Side-chain replacements in a nanobody against a VOC family protein

Target, a VOC family protein from Bacteroidota: MAQINAYLTFAGKCREAMTFYRECLGGELEFIVIEDSPMAGHFPAELQKSILHSSLAKGNLILLATDMTGPDGMVKGNNVSLSVTCDSEAEMNDYFSALSAGGKVTYPLEDFFAGRMGSLVDKFGMYWSVYYDKKSGQ

Starting nanobody (each chain is numbered sequentially, with no antibody scheme): QVQLQESGGGLVQAGGSLRLSCAASAALSGLDGVGWYRQAPGKERAAAAAAFRPGYRYAADSVKGRFTISRDNAKNTVYLQMNSLKPEDTAVYYCAALKLSIKVHDYWGQGTQVTVSS

The two are predicted to dock like this:
């Protein structure tokens, strides 16, 4: 069965960012450092401490990330947001507060037709929407 | 089980060109990184050229401008185009591939001999 997963690029900040996301969201965090990877020899000395691949997994919540960039480098945009649907209002409040630390709330948590939601840009420039669906949570 | 099989090696005169192929099983259509190593007689295996998503490319200084990686996803094949070959390019060339997901998987070929004569 096909899946879509977020694969984030941090251009040198992958360890810091993914550690932050683990603190915010929980889950199992793993890193593969380039120097410890099977293909370490294909990278220059200055990249050897960089993160080739990282994963954070908590049930269906999956984030993948890397420090690797292409020839155009990393260009931050606003056209993609990561949406997390929470299992409870308490979880929504905790995630929203933690993710927004050092960042900017763009829409505060507010009620809407089917539940509560808010939006933010975190301190690494990643856009988030945090949702709680009152119909599923009660 | 995923397998990589190199082909296209052989004897070539200095200044010539050669195209190596690395055929992968159908299960490798989503490779995140592909690379070539080479091992000259009496030396350790060394990285030659690689391409990784999202566009990182590597070439050892000794092959820059002469070797180019490409792939044909329809054929599950990775290519190494080697131009302006020199006797010091004589080596066994190994294909390697990397798939990055929640788990990291690496795949290696058996090697193909390239011999460059003066």
């Amino acid at each position: 069965m096909a899946q879509i997963n977020a694969y984030l690029t941090f251009a040198g900040k992958c360890r810091e960012a993914m550690t932050f996301y683990r603190e915010c969201l929980g889950g199992e965090l793993e890193f593969i450092v380039i120097e410890d990877s099977p293909m370490a020899g294909h990278f220059p000395a200055e990249l050897q401490k960089s993160i080739l691949h990282s994963s954070l997994a908590k049930g269906n919540l999956i984030l993948l990330a890397t420090d690797m960039t292409g020839p155009d480098g990393m260009v931050k945009g606003n056209n993609v947001s990561l949406s997390v649907t929470c299992d409870s209002e308490a979880e929504m409040n905790d995630y929203f507060s933690a993710l927004s630390a050092g960042g900017k709330v763009t829409y505060p948590l507010e009620d809407f037709f089917a539940g509560r939601m808010g939006s933010l840009v975190d301190k690494f420039g990643m856009y988030w929407s945090v949702y709680y669906d009152k119909k599923s949570g009660q | 089980q995923v397998q990589l099989q190199e082909s296209g090696g052989g004897l070539v005169q200095a200044g010539g060109s050669l195209r190596l192929s690395c055929a992968a099983s159908a299960a490798l259509s989503g490779l995140d990184g592909v690379g070539w190593y080479r091992q000259a007689p009496g030396k350790e295996r060394a990285a030659a050229a690689a391409a990784f998503r999202p566009g990182y490319r590597y070439a050892a200084d000794s092959v820059k401008g002469r070797f180019t990686i490409s792939r044909d996803n329809a054929k599950n094949t990775v290519y190494l185009q080697m131009n302006s070959l020199k006797p010091e390019d004589t080596a066994v060339y190994y294909c390697a591939a990397l798939k990055l997901s929640i788990k990291v998987h690496d795949y290696w070929g058996q090697g193909t001999q390239v011999t460059v004569s003066s």

Every structure and effect on binding here is computed, and none is measured.

1. The starting nanobody is the first reference, the best design so far. This mutant changes R to Q at position 53, A to Y at position 96 and L to T at position 98. Binder R53 grazes target M68, A96 grazes target M39, and L98 rests on target P38 and M39. Is the mutant affinity-enhancing, affinity-reducing or affinity-neutral? Prediction: Affinity-reducing. No reliable bound arrangement emerges, and no single replacement can be blamed.

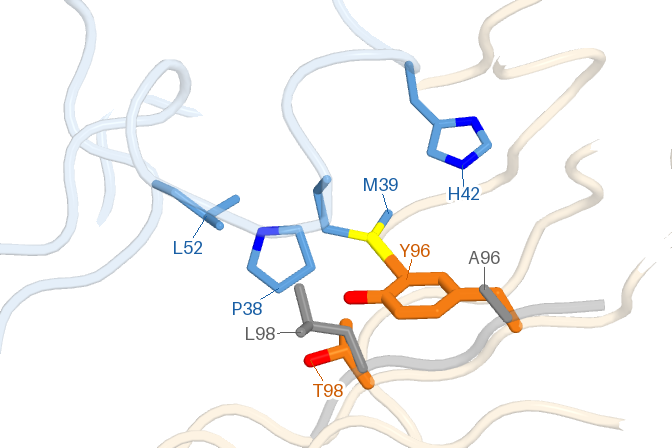
L to T at position 98 and A to Y at position 96 near target P38, M39, H42 and L52, with old side chains gray, new ones orange and target residues blue. The close-ups each come from a single predicted structure, whose polar contacts are dashed; only those that persist from model to model count as bonds in the text.

2. Binder S101, in CDR3, makes a backbone hydrogen bond to target H53. What is the effect on binding of S to W at position 101? Prediction: Negative. The mutant cannot be placed with confidence. Tryptophan can make the same backbone bond, so the contacts leave this unexplained.

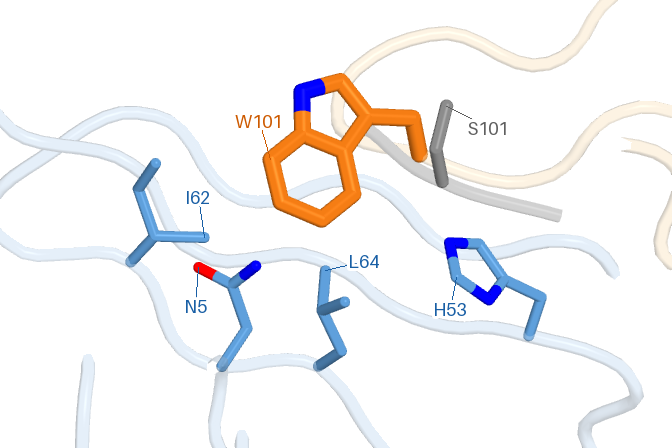
S to W at position 101, with target N5, H53, I62 and L64.

3. Binder F52, in CDR2, lies against target M39, H42 and F43. What happens to binding with F to V at position 52? Prediction: It likely goes down. The binding geometry becomes uncertain. Valine is probably too short to cover the methionine and two rings that phenylalanine reaches.

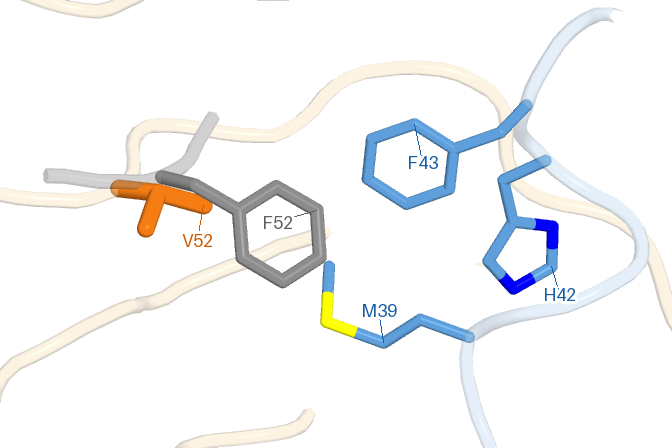
F to V at position 52, with target M39, H42 and F43.

4. Binder Y58, in CDR2, leans on H42 in a target helix. How would Y to T at position 58 change engagement with the target? Prediction: It leaves engagement about unchanged, and the reference stays. T58 still touches target H42 and hydrogen-bonds to its backbone, but binder W36 and Y56 lose their bonds to that residue. Gain and loss may cancel.

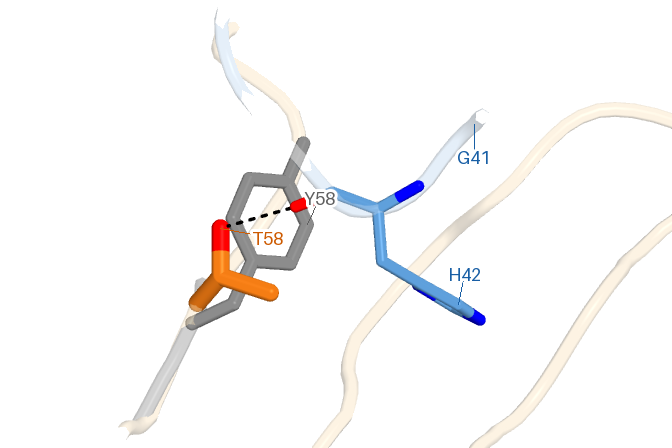
Y to T at position 58, with target G41 and H42.

5. Binder P54, in CDR2, touches target loop residues M68 and T69. Which direction does binding move with P to F at position 54? Prediction: Upward, making this mutant the reference. F54 contacts target Y7, T66 and M68 and forms a backbone-to-backbone hydrogen bond with target G70. The ring probably buries more surface, and removing proline frees a backbone NH for bonding.

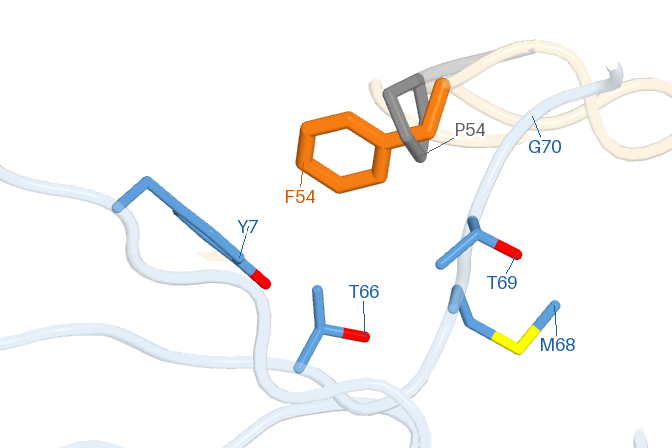
P to F at position 54, with target Y7, T66, M68, T69 and G70.

6. Binder L98, in CDR3, sits against target loop residues P38 and M39. Is L to H at position 98 affinity-enhancing, affinity-reducing or affinity-neutral? Prediction: Strongly affinity-reducing. No dependable complex is found. A rigid, polar ring may fit poorly beside these nonpolar side chains.

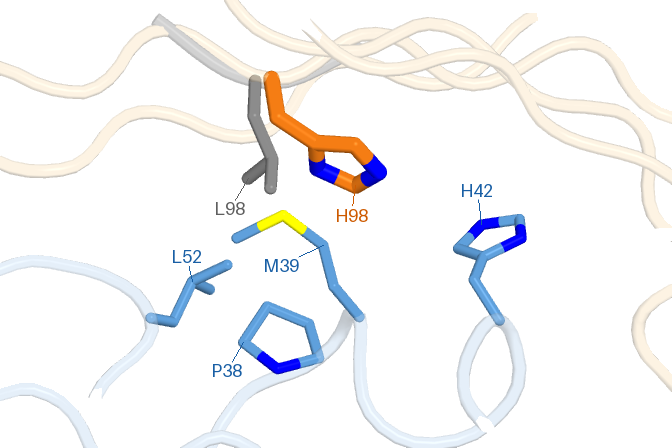
L to H at position 98, with target P38, M39, H42 and L52.

7. This mutant combines F to V at position 52, Y to W at position 58 and L to K at position 100. Binder F52 touches target M39 and F43, Y58 target H42, and L100 target H53. What is the effect on binding? Prediction: Negative, by a wide margin. Its placement is unresolved. V52, already unfavorable alone, plausibly contributes, but the other replacements cannot be judged separately.

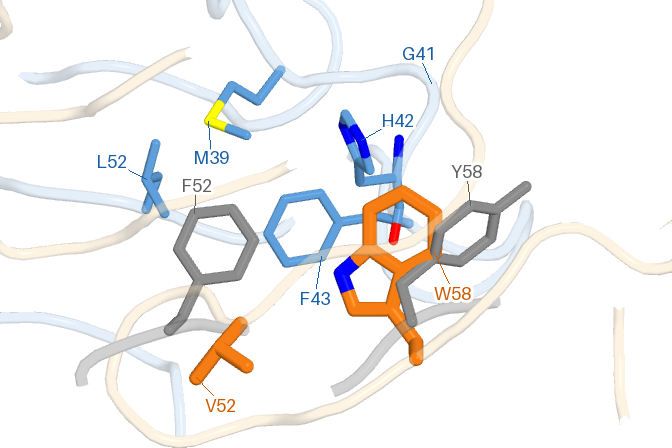
Y to W at position 58 and F to V at position 52, overlaid on the reference pose near target M39, H42 and F43.

8. Binder D106, in CDR3, contacts target P38. What happens to binding with D to Y at position 106? Prediction: It likely goes up, and this mutant becomes the reference. Y106 keeps that contact, while binder L100 gains target Y7 and binder L98 leaves target P38. An aromatic face probably suits the proline ring better than a charged carboxylate does.

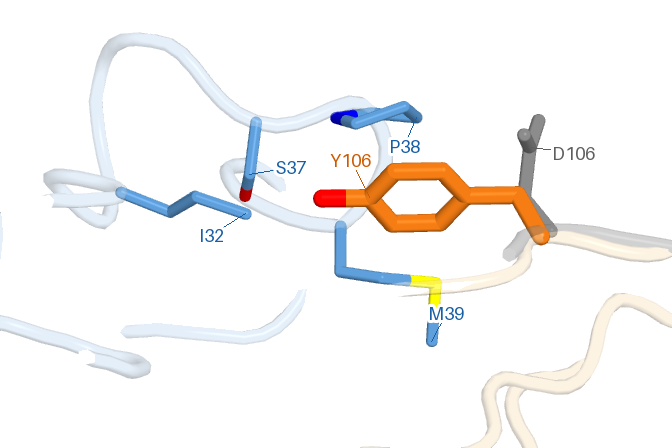
D to Y at position 106, with target I32, S37, P38 and M39.

9. Binder L98 now touches only target M39. How would L to S at position 98 change engagement? Prediction: It leaves engagement much the same, and the reference keeps leucine. S98 makes no lasting contact, and binder Y37 and A49 lose hydrogen bonds to target H42. Binder L100 shifts from target Y7 to L52, and binder Y106 reaches target M39, perhaps covering for the missing leucine.

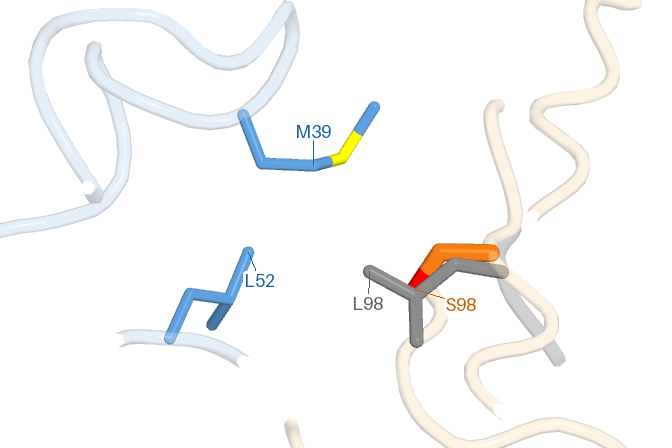
L to S at position 98, with target M39 and L52.

10. Binder I102 touches target I62 and makes a backbone hydrogen bond to target S55, while binder Y106 rests on target P38. Which direction does binding move with I to A at position 102 and Y to M at position 106? Prediction: Sharply downward. No clear binding mode remains. Losing nonpolar bulk, the aromatic ring or both could be responsible.

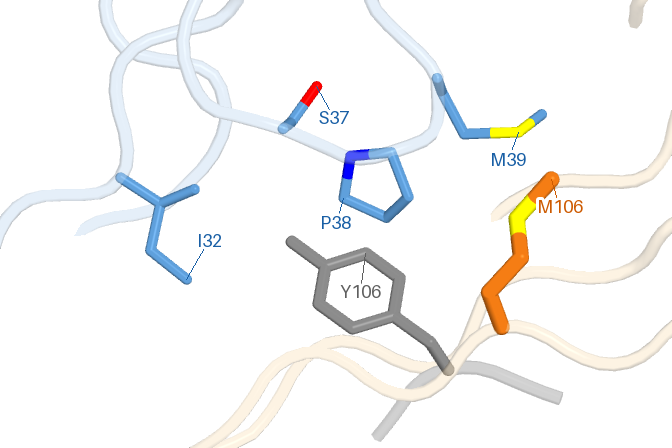
Y to M at position 106, with target I32, S37, P38 and M39.

11. Binder F54 contacts target Y7, T66 and M68 and bonds to the backbone of target G70. Is F to Q at position 54 affinity-enhancing, affinity-reducing or affinity-neutral? Prediction: Affinity-reducing. Q54 touches only target M68 and T69, as proline does, and backbone bonds to target H42 and S55 disappear elsewhere. Glutamine also has a backbone NH, so phenylalanine's advantage probably depends on its ring.

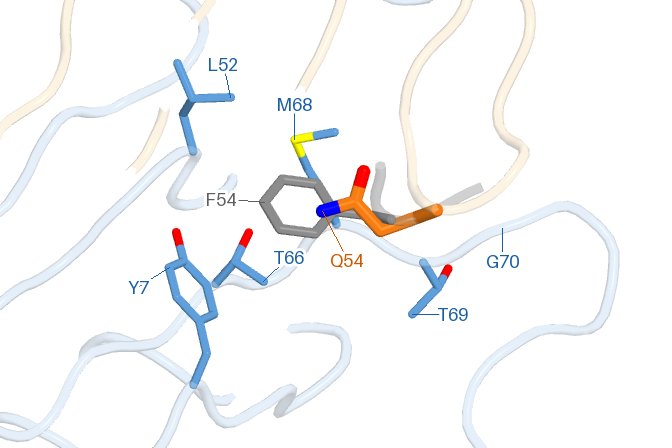
F to Q at position 54, with target Y7, T66, M68, T69 and G70.

12. This mutant has Y to M at position 58, L to F at position 100 and I to A at position 102. Binder Y58 meets target H42, L100 target Y7 and H53, and I102 target S55 and I62. What is the effect on binding? Prediction: Strongly negative. M58 spreads over target H42, F43 and P44, and F100 trades target Y7 for L52. A102 only skims target E30 and S55, losing the backbone bond. Both mutants with A102 fare badly, which suggests a need for bulk there without isolating it.

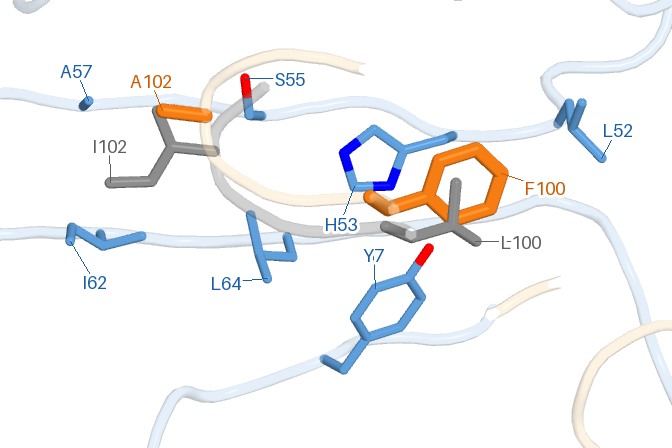
I to A at position 102 and L to F at position 100, with target Y7, L52, H53, S55 and I62.

13. The replacements are G to Y at position 55, Y to M at position 56 and S to V at position 101. Binder G55 brushes target G70 and P71, Y56 touches target F43 and M68 and bonds to the backbone of target H42, and S101 bonds to target H53. How would engagement change? Prediction: It weakens greatly. No trustworthy pose results. Methionine lacks tyrosine's hydrogen-bonding hydroxyl, and glycine may help CDR2 turn, but these possible causes cannot be separated.

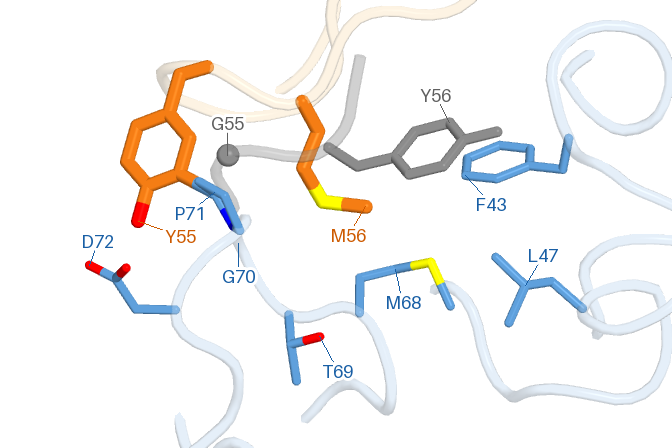
Y to M at position 56 and G to Y at position 55, with target F43, M68, G70 and P71.

14. Binder Y58 lies on target H42, and binder Y106 on target P38. Which direction does binding move with Y to F at position 58 and Y to R at position 106? Prediction: Steeply downward. The complex is poorly defined. Charged arginine may suit the proline less well than tyrosine, though the hydroxyl lost at position 58 could also matter.

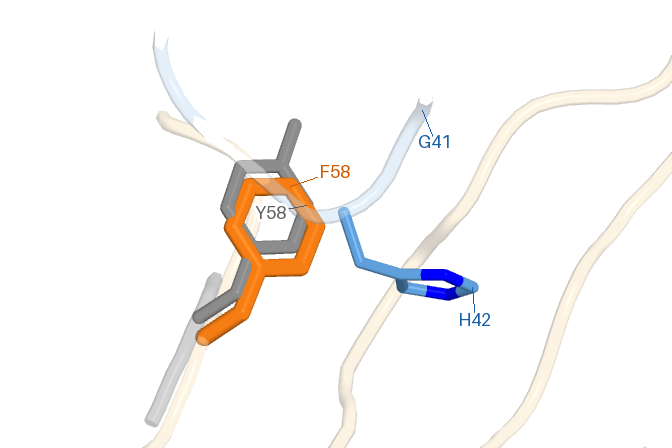
Y to F at position 58, overlaid on the reference pose near target G41 and H42.

15. Binder S101 and I102 make backbone hydrogen bonds to target H53 and S55 respectively, and I102 touches target I62. Which direction does binding move with S to W at position 101 and I to L at position 102? Prediction: Upward, and both replacements join the reference. The old contacts persist, and W101 adds target N5, I62 and L64, plausibly burying a largely nonpolar patch. Tryptophan is unfavorable in mutant 2, so its value may depend on binder L102, F54 or Y106.

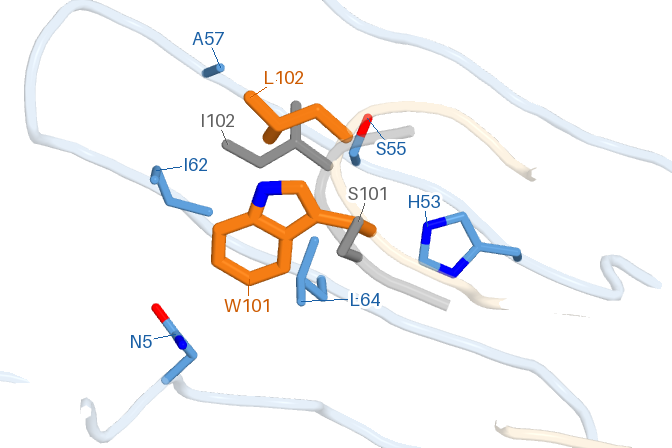
I to L at position 102 and S to W at position 101, with target N5, H53, S55, I62 and L64.

16. This mutant changes F to P at position 54, W to S at position 101 and Y to D at position 106. Binder F54 meets target Y7, T66, M68 and G70, W101 target N5, H53, I62 and L64, and Y106 target P38. Is it affinity-enhancing, affinity-reducing or affinity-neutral? Prediction: Strongly affinity-reducing. P54 touches only target M68 and T69, S101 keeps just the bond to target H53, and D106 stays on target P38. The aromatic side chains appear to matter as a group, and L102 does not make up for them.

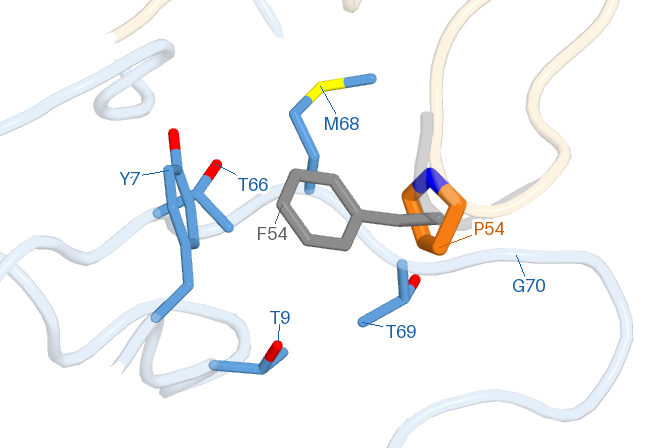
F to P at position 54, with target Y7, T66, M68, T69 and G70.

17. This mutant has G to S at position 35, R to P at position 53 and Y to N at position 58. Binder G35, in CDR1, scarcely reaches target M39 and H42, R53 touches target Y7, and Y58 target H42. What is the effect on binding? Prediction: Positive, giving a new reference. S35 hydrogen-bonds to target H42 and N58 to its backbone, while P53 meets target M68. Binder F52 regains target H42, and binder L102 loses target I62. Small polar groups around the histidine may explain the gain, though no replacement is tested alone.

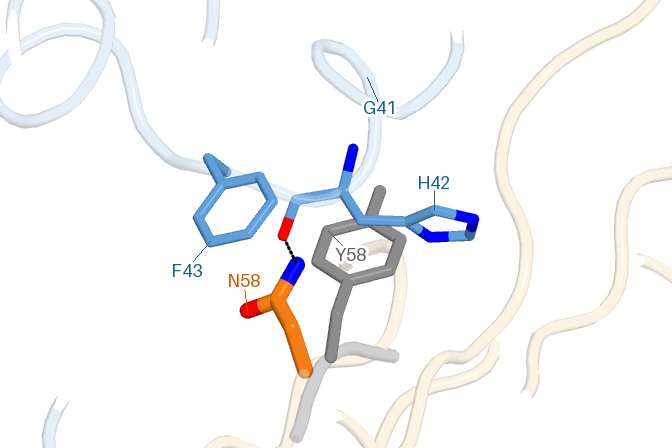
Y to N at position 58, with target G41, H42 and F43.

18. Binder G30, in CDR1, and H105, in CDR3, have no persistent target contact. What happens to binding with G to S at position 30 and H to S at position 105? Prediction: It likely stays put, as does the reference. Neither serine engages the target, which may explain the indifference, although binder F52 and N58 lose some contact with target M68 and H42 respectively.

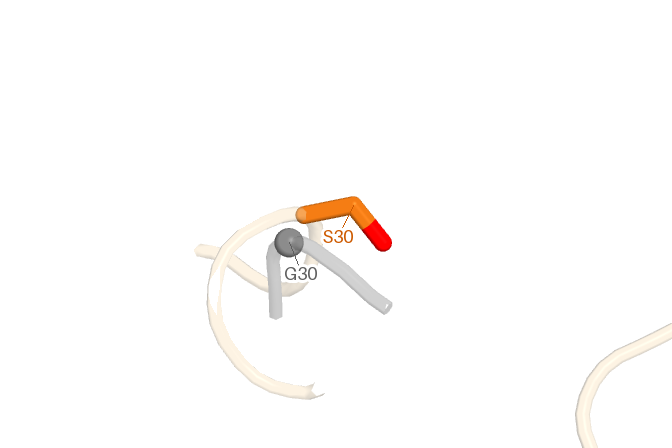
G to S at position 30, with no target residue near enough to draw.

The best design overall is mutant 17, which is predicted to bind far better than the start. It carries the replacements S35, P53, F54, N58, W101, L102 and Y106.

Final nanobody: QVQLQESGGGLVQAGGSLRLSCAASAALSGLDGVSWYRQAPGKERAAAAAAFPFGYRNAADSVKGRFTISRDNAKNTVYLQMNSLKPEDTAVYYCAALKLWLKVHYYWGQGTQVTVSS

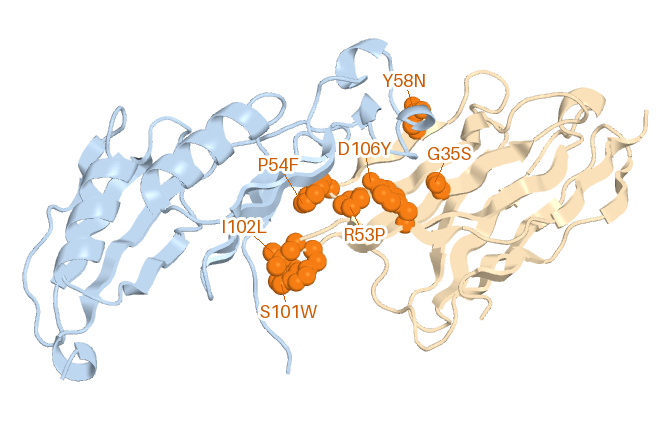
The final complex, with the target pale blue, the binder pale orange and side chains that differ from the start as orange spheres.

The predictions favor a binder that surrounds target H42 with hydrogen bonds and close contacts. Small polar side chains at binder positions 35 and 58 join Y37 and Y56 in bonding to it, while binder F52 covers target M39, H42 and F43. Aromatic rings are also favored at binder position 54, against target Y7 and T66, and at position 106, against target P38 and M39.

Along the target's strands, the favored CDR3 places L100 on target Y7 and H53 and pairs W101 with L102. That pair makes backbone bonds to target H53 and S55, with the tryptophan covering target I62 and L64. Binder K103 adds a modelled salt bridge to target E30, whose contribution is untested.

The predictions argue against valine at binder position 52, proline or glutamine at 54, histidine at 98, aspartate at 106, and adding W101 alone to the starting nanobody. Alanine at 102 and methionine or arginine at 106 are also suspect, though seen only alongside other replacements.